# Substitutions in a nanobody against a NUDIX domain-containing protein

The target was a NUDIX domain-containing protein from Marinilabiliaceae.

Target sequence, possibly a single domain: MDGSFNIRVYGLCVREGYILLSDEVFQGIEMTKFPGGGLEYGEGTVACLHREFEEERIGKVRSLTHYYTTDFFQAALFFEKTQLLSIYYLVDVEPRADFPVCNRAQFSLGSGGQQLRWVRLQELRAEDLTFPIDRKVVELLQSDAALLS

Starting nanobody, numbered sequentially along the chain: QVQLQESGGGLVQAGGSLRLSCAASGNTSGINAMGWYRQAPGKERELVASIFRDGKTDYADSVKGRFTISRDNAKNTVYLQMNSLKPEDTAVYYCAAAAGPGDPDGGYYFYEDVYWGQGTQVTVSS

Here is the predicted structure of the unmutated complex.
Amino acid sequence: MDGSFNIRVYGLCVREGYILLSDEVFQGIEMTKFPGGGLEYGEGTVACLHREFEEERIGKVRSLTHYYTTDFFQAALFFEKTQLLSIYYLVDVEPRADFPVCNRAQFSLGSGGQQLRWVRLQELRAEDLTFPIDRKVVELLQSDAALLS
Amino acid sequence: QVQLQESGGGLVQAGGSLRLSCAASGNTSGINAMGWYRQAPGKERELVASIFRDGKTDYADSVKGRFTISRDNAKNTVYLQMNSLKPEDTAVYYCAAAAGPGDPDGGYYFYEDVYWGQGTQVTVSS
């Protein structure tokens, strides 16, 4: 009867034609995602993004603008009556550290690790992201002439 | 390249028990979740129970407390212990496996790498 929602909030950090990616290893499995995470009860999506960026040591969010919210049903397979809702913001961030510019995924920290990197937005391909929803966002970004300039 | 074989189905009276097995073969190194779905006549296929690489489990509300999923990693085999069976548990039970990256906190949705067994019939008589 009742279902539940797993709501995810992600930041598209675009600076000078580069976008920030997160390479993560979870239980020995490598993945590349946009930075962000799950919405917690008691917070709004903006507060969630601020919290996630501090937790991931990315930096202070200075401003953000809604970019995309998934508009199709996406089941969380293997979870009882759970569906995903993913919300993406364009983010202007004051970075905490100089993350490398690197087109190749970086998994050298091993399981539990996270490595942030800048890639040229014009060179980003959907298959560079692991999950289908993120790949859809790459397609949107690649069709956005204002961001690619 | 992952093949799943179910066994253990059959006819049982209400209140009884059955144990289903699902053996995975082929290229199993990338499997990060396995589980059981069921489909009764005229109904949609529904999740029964799942087990993730890290050992976390999830259960349909209708089976909690009665069914237990477990795994033998050495045999690449998942089991479903079904106790206190009811006529409404009658269905074809399908084993499923998901290969590729998972995000237990965000749900696993890389469904292009989901493999299904042939199904095994469970019939619970009143």

Nothing was measured in the lab; all structures and effects on binding are a model's predictions.

## 1. S50T and F52Y

In the binder's CDR2, Ser50 touched target Phe78 and hydrogen-bonded to its backbone, while Phe52 lay against target Phe78 and Phe79. The pair was predicted to be deleterious relative to the starting baseline. No reliable pose emerged. Both substitutions added bulk, which may have crowded the target's rings.

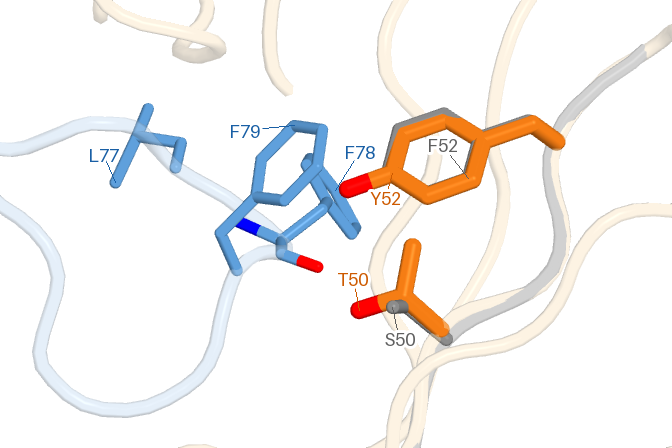
S50T and F52Y are overlaid on the earlier pose near target Phe78 and Phe79, with old side chains gray, new ones orange and target residues blue. In every panel, a dashed line is a polar contact in that particular model; the discussion ignores those that don't recur across predictions.

## 2. F52Y and P104E

Binder Phe52, beside target Phe78 and Phe79, again gained a hydroxyl, and CDR3's Pro104, which rested on target Phe26, became glutamate. This variant came out behind in the prediction. Its placement was uncertain, but added polarity may have suited the aromatic contacts poorly.

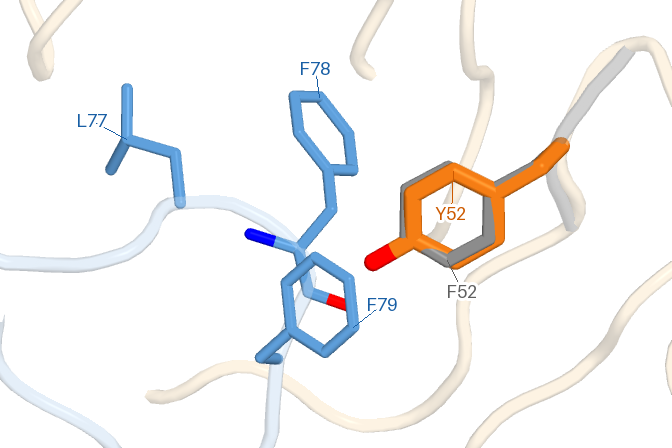
F52Y is superimposed on the earlier pose beside target Leu77, Phe78 and Phe79.

## 3. S50Y and F52D

The binder's small Ser50 and aromatic Phe52, both touching target Phe78, became a large aromatic and an acid, respectively. Predicted affinity decreased. The model could not settle on a complex. Tyrosine may have been too large, and aspartate would be a poor substitute for a hydrophobic ring.

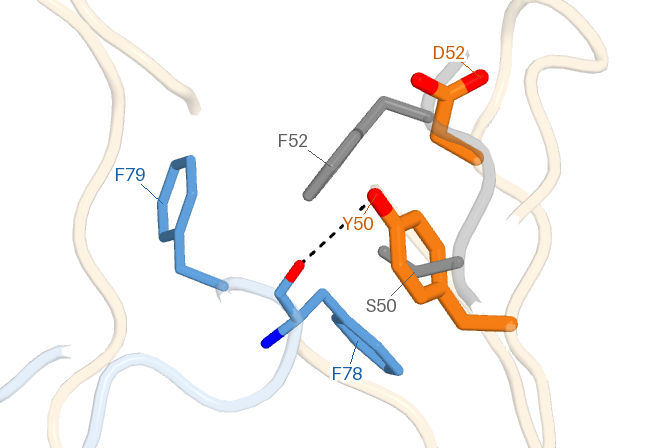
S50Y and F52D are shown with target Phe78 and Phe79.

## 4. D58A and P104G

Binder Asp58 contacted target Phe79 and Glu80, hydrogen-bonding to the latter's backbone, and binder Pro104 met target Phe26. Trimming both was predicted to be neutral, and the baseline was kept. Perhaps neither side chain was essential, though opposing effects could have cancelled, and there was no dependable pose to consult.

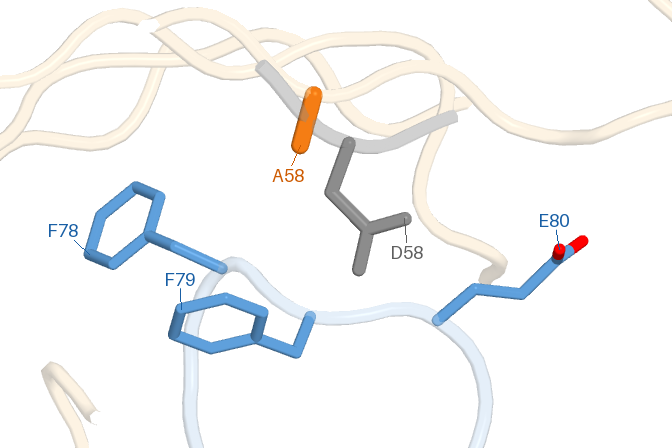
D58A appears beside target Phe78, Phe79 and Glu80.

## 5. F52W and Y108L

Binder Phe52 sat against target Phe78 and Phe79, while CDR3's Tyr108 shared a backbone-to-backbone hydrogen bond with target Leu77. Together the substitutions were expected to hurt. The binding geometry was unresolved. Leucine could in principle keep a backbone bond, so the lost tyrosine ring or the bulkier tryptophan may have been responsible.

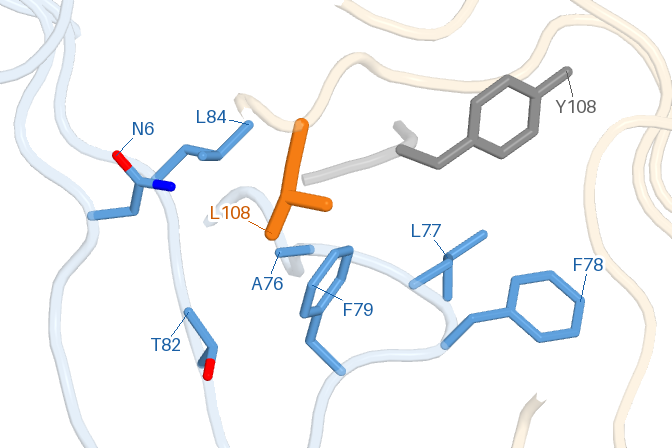
Y108L is laid onto the earlier pose near target Leu77, Phe78 and Leu84.

## 6. F52G and D54T

This variant removed the binder's Phe52 ring from target Phe78 and Phe79 and replaced its Asp54, which touched target Gln27. It was inferior by the score and had no trustworthy pose. Glycine plausibly left a gap beside the target's rings, although the threonine's effect could not be separated.

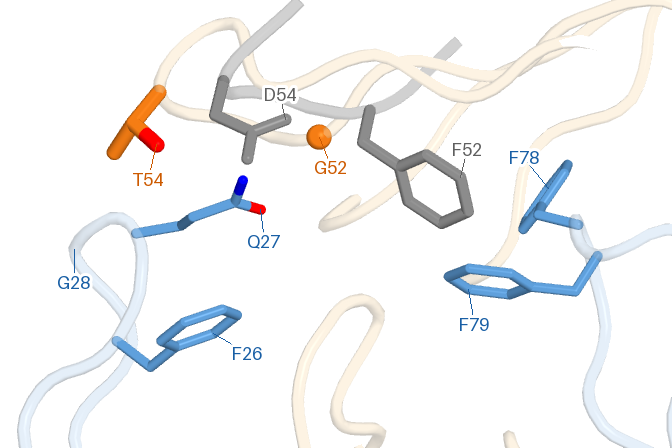
F52G and D54T are drawn with target Gln27, Phe78 and Phe79.

## 7. G102V and D105R

In CDR3, Gly102 only grazed target Met31, and Asp105 only grazed target Arg8. The substitutions were predicted to be beneficial, and both entered the baseline.

Binder Arg105 formed a salt bridge with target Glu24, lay against Phe26 and made a backbone hydrogen bond to Asn6, while binder Val102 remained peripheral. Binder Asp103 gained contact with target Met31 and Phe131 but lost its salt bridge to Arg8, and binder Pro101 left target Ile29 and Met31. Arginine's reach to an acid and a ring probably outweighed its closeness to the positive target Arg8, though valine may also have shaped the loop.

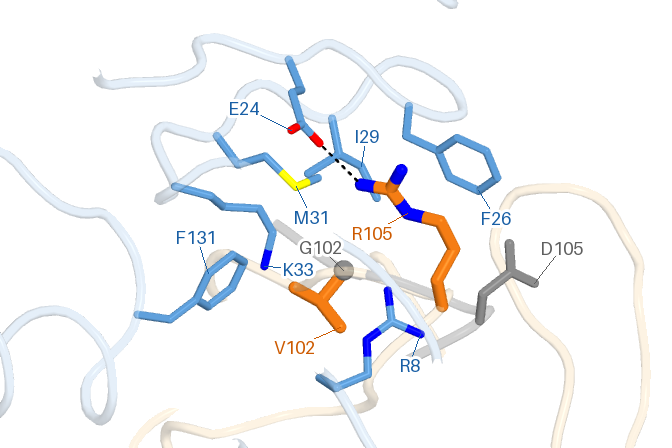
G102V and D105R are shown among target Arg8, Glu24, Phe26 and Met31.

## 8. R53A and R105H

Binder Arg53 had only glancing contact with target Gln27 and Ile29, whereas Arg105 engaged target Glu24, Phe26 and Asn6. Predicted affinity decreased sharply from the new baseline. No convincing pose was found. Histidine, shorter and mostly uncharged, probably could not maintain the salt bridge, but R53A may have contributed.

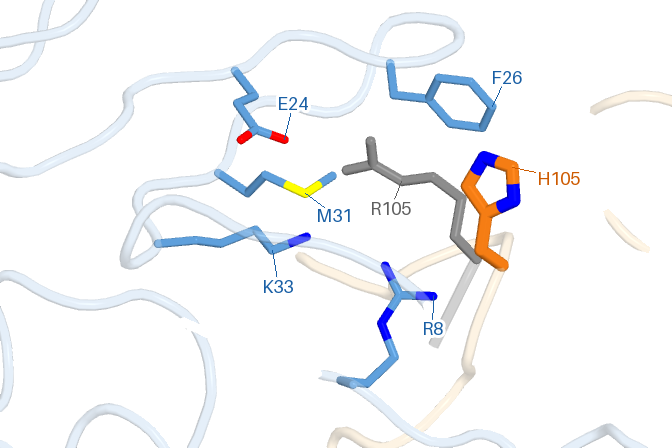
R105H appears with target Arg8, Glu24 and Phe26.

## 9. Y59F and Y108P

Binder Tyr59 brushed target Glu80, and Tyr108 now rested on target Leu77 and Phe78. The variant came out far behind in the prediction, with its orientation undetermined. Proline seemed the likelier cause, since it removes a ring and restricts the backbone, whereas Y59F removes only a hydroxyl.

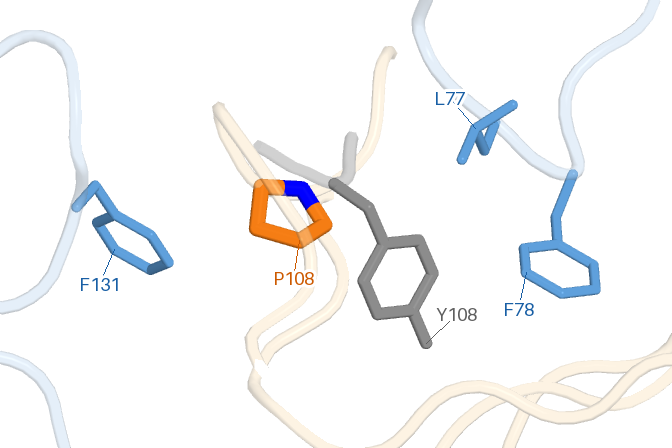
Y108P is overlaid on the earlier pose beside target Leu77, Phe78 and Phe131.

## 10. G35D and D54R

Gly35 in CDR1 lay just within reach of target Phe78, and binder Asp54 hydrogen-bonded to target Gln27. These substitutions were expected to hurt badly. The complex could not be modelled reliably. Aspartate may have put a charge into the hydrophobic surroundings of target Phe78, and arginine may have broken the hydrogen bond.

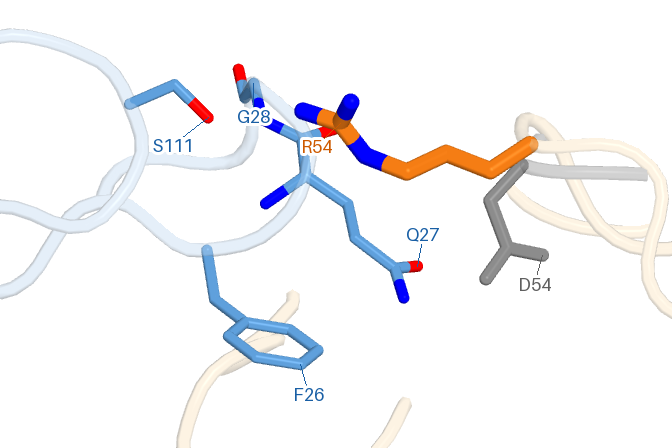
D54R is superimposed on the earlier pose near target Phe26, Gln27 and Gly28.

## 11. V102T and G107P

Both CDR3 residues made only light contact, Val102 with target Ile29, Met31 and Phe131, and Gly107 with target Ala76 and Phe79. The pair was predicted to be strongly deleterious. There was no clear pose, and those faint contacts did not explain the loss. The loop may have needed a backbone shape that glycine allows and proline forbids.

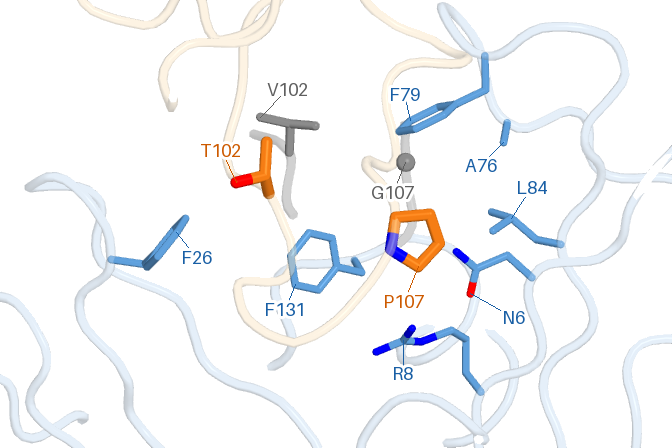
V102T and G107P are drawn with target Ala76, Phe79 and Phe131.

## 12. P104I and Y109R

Binder Pro104 nestled against target Phe26, Gln27 and Ile29, and Tyr109 against target Leu84 and Phe131. By the score, this variant was far inferior. Its structure on the target was uncertain, but arginine may have been unwelcome on a hydrophobic patch, and isoleucine may have altered the turn.

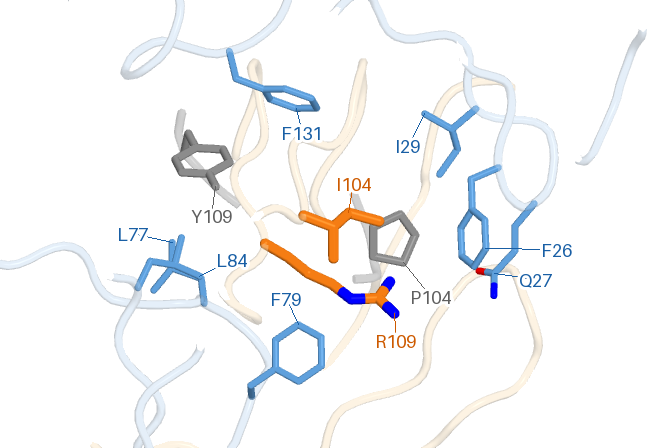
P104I and Y109R are laid onto the earlier pose near target Phe26, Ile29, Leu84 and Phe131.

## 13. D58N and F110D

Binder Asp58 hydrogen-bonded to the backbone of target Glu80, while CDR3's Phe110 leaned on target Phe131 and Pro132. Predicted affinity increased greatly, and both substitutions were carried forward.

Binder Asp110 still touched target Pro132 and added a salt bridge with Arg135. Binder Asn58 hydrogen-bonded to the backbone of target Phe78 and contacted Phe79. Framework Ala60 and Asp61 gained contacts with target Glu80, and binder Tyr108 reached target Arg8, though Tyr109 lost target Leu84. Better charge matching was a likely reason, with an acid added beside an arginine and another removed near a glutamate, but neither substitution was tested alone.

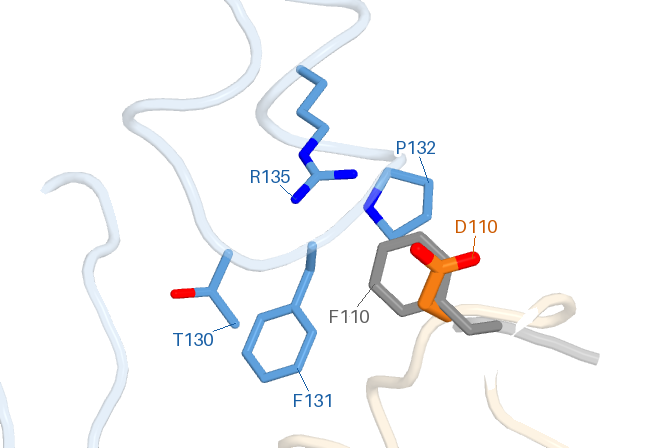
F110D is shown with target Phe131, Pro132 and Arg135.

## 14. S50R and P104S

Binder Ser50 still hydrogen-bonded to the backbone of target Phe78, and Pro104 touched target Phe26 and Gln27. The prediction put this variant far behind the updated baseline and offered no firm pose. Arginine probably overfilled the space around position 50, consistent with the threonine and tyrosine variants, although serine may also have loosened CDR3.

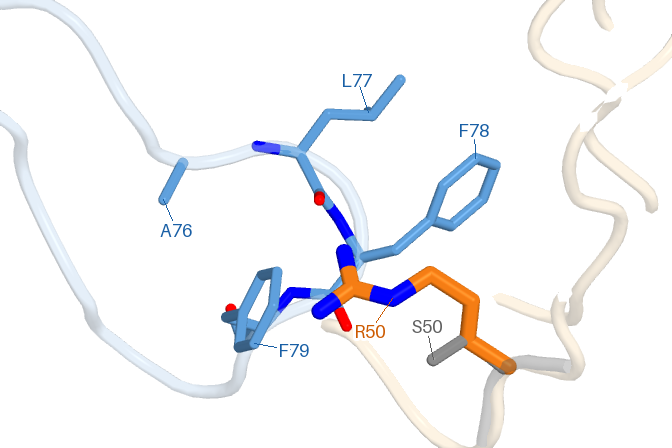
S50R is overlaid on the earlier pose beside target Leu77, Phe78 and Phe79.

## 15. K56G and G106D

Lys56 in CDR2 skimmed target Gln27, and Gly106 in CDR3 made a backbone hydrogen bond to target Asn6. The pair was expected to help and became part of the baseline.

Binder Asp106 kept that bond, settled against target Asn6 and Arg8, and formed a salt bridge with the latter. Binder Gly56 stayed marginal, while Asp54 traded its hydrogen bond to target Gln27 for one to the Gly28 backbone. Binder Phe52 and Asn58 lost contact with target Phe79, and Arg105 approached the positive target Lys33. The new salt bridge probably outweighed these costs, though K56G could have shared the credit.

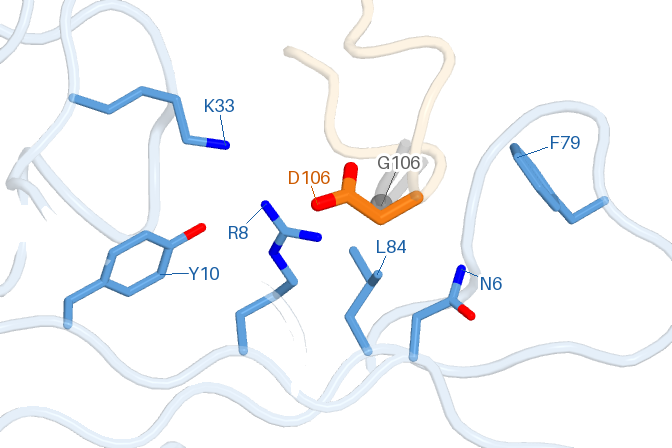
G106D appears among target Asn6, Arg8 and Lys33.

## 16. Y59S and V114M

Binder Tyr59 scarcely reached target Glu80, and CDR3's Val114 sat against target Leu77. This combination was predicted to be deleterious.

Binder Met114 touched both target Leu77 and Phe78, Ser59 stayed peripheral, and binder Phe52, Asn58 and Ala98 gained contacts on the same target loop. However, binder Asp106 no longer nestled against target Asn6, and Tyr108 lost its contact with target Arg8 and its hydrogen bond to Ser86. The longer methionine may have shifted CDR3, improving one patch at another's expense, or losing Tyr59 may have unsettled CDR2.

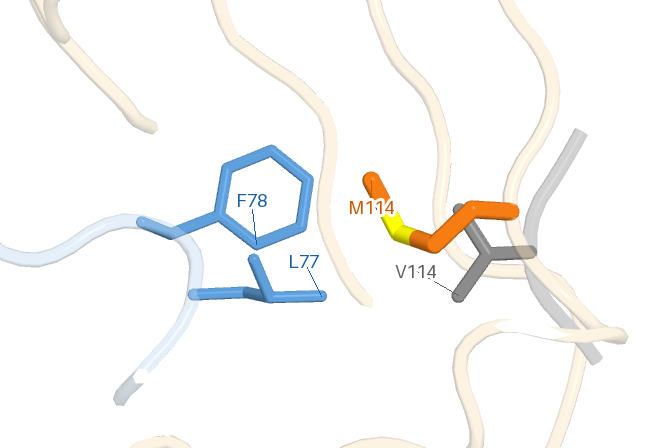
V114M is drawn beside target Leu77 and Phe78.

## 17. D103P and R105N

Binder Asp103 formed a salt bridge with target Lys33 and touched Met31 and Phe131, while Arg105 paired with target Glu24 and lay on Phe26. Predicted affinity decreased steeply. No credible pose remained, plausibly because neither salt bridge could form and proline also constrained the loop.

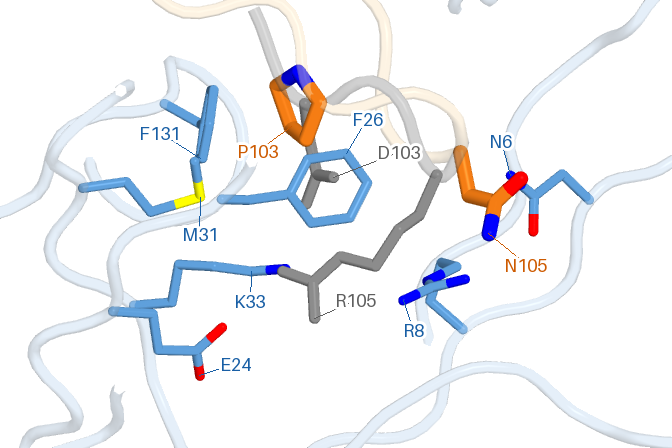
D103P and R105N are shown with target Glu24, Phe26, Met31 and Lys33.

## The best design and what the predictions favor

Variant 15 was the best design, carrying K56G, D58N, G102V, D105R, G106D and F110D. It came out far ahead of the start in the prediction, and its interface was modelled with confidence.

Final sequence: QVQLQESGGGLVQAGGSLRLSCAASGNTSGINAMGWYRQAPGKERELVASIFRDGGTNYADSVKGRFTISRDNAKNTVYLQMNSLKPEDTAVYYCAAAAGPVDPRDGYYDYEDVYWGQGTQVTVSS

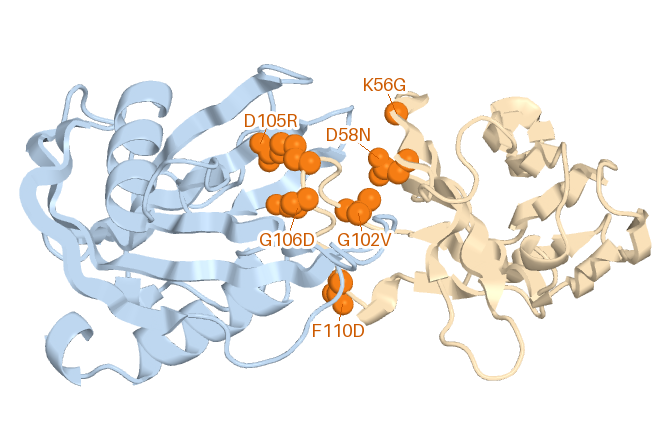
The final complex is shown with the target pale blue, the binder pale orange and side chains that differ from the start as orange spheres.

The predictions favor a snug pocket around target Phe78, lined by binder Ala33, Tyr37, Leu47, Ser50, Phe52 and Ala96, with Tyr37, Ser50 and Asn58 hydrogen-bonding to that target residue's backbone. They support keeping a small polar side chain at 50, phenylalanine at 52 and a neutral amide at 58.

In CDR3, they favor charges matched to the target: binder Asp103 to Lys33, Arg105 to Glu24, Asp106 to Arg8 and Asp110 to Arg135. Every variant carried forward introduced one such pair. Hydrophobic contacts completed the modelled interface, with binder Tyr108 on target Leu84, Phe131 and Ile133, binder Tyr109 and Val114 on target Leu77, and binder Pro104 on target Phe26.

The predictions argue against extra bulk or charge in the pocket for target Phe78, new prolines at binder positions 103, 107 or 108, and shorter, uncharged replacements for binder Arg105. Because all substitutions came in pairs, these single-position preferences remain inferences.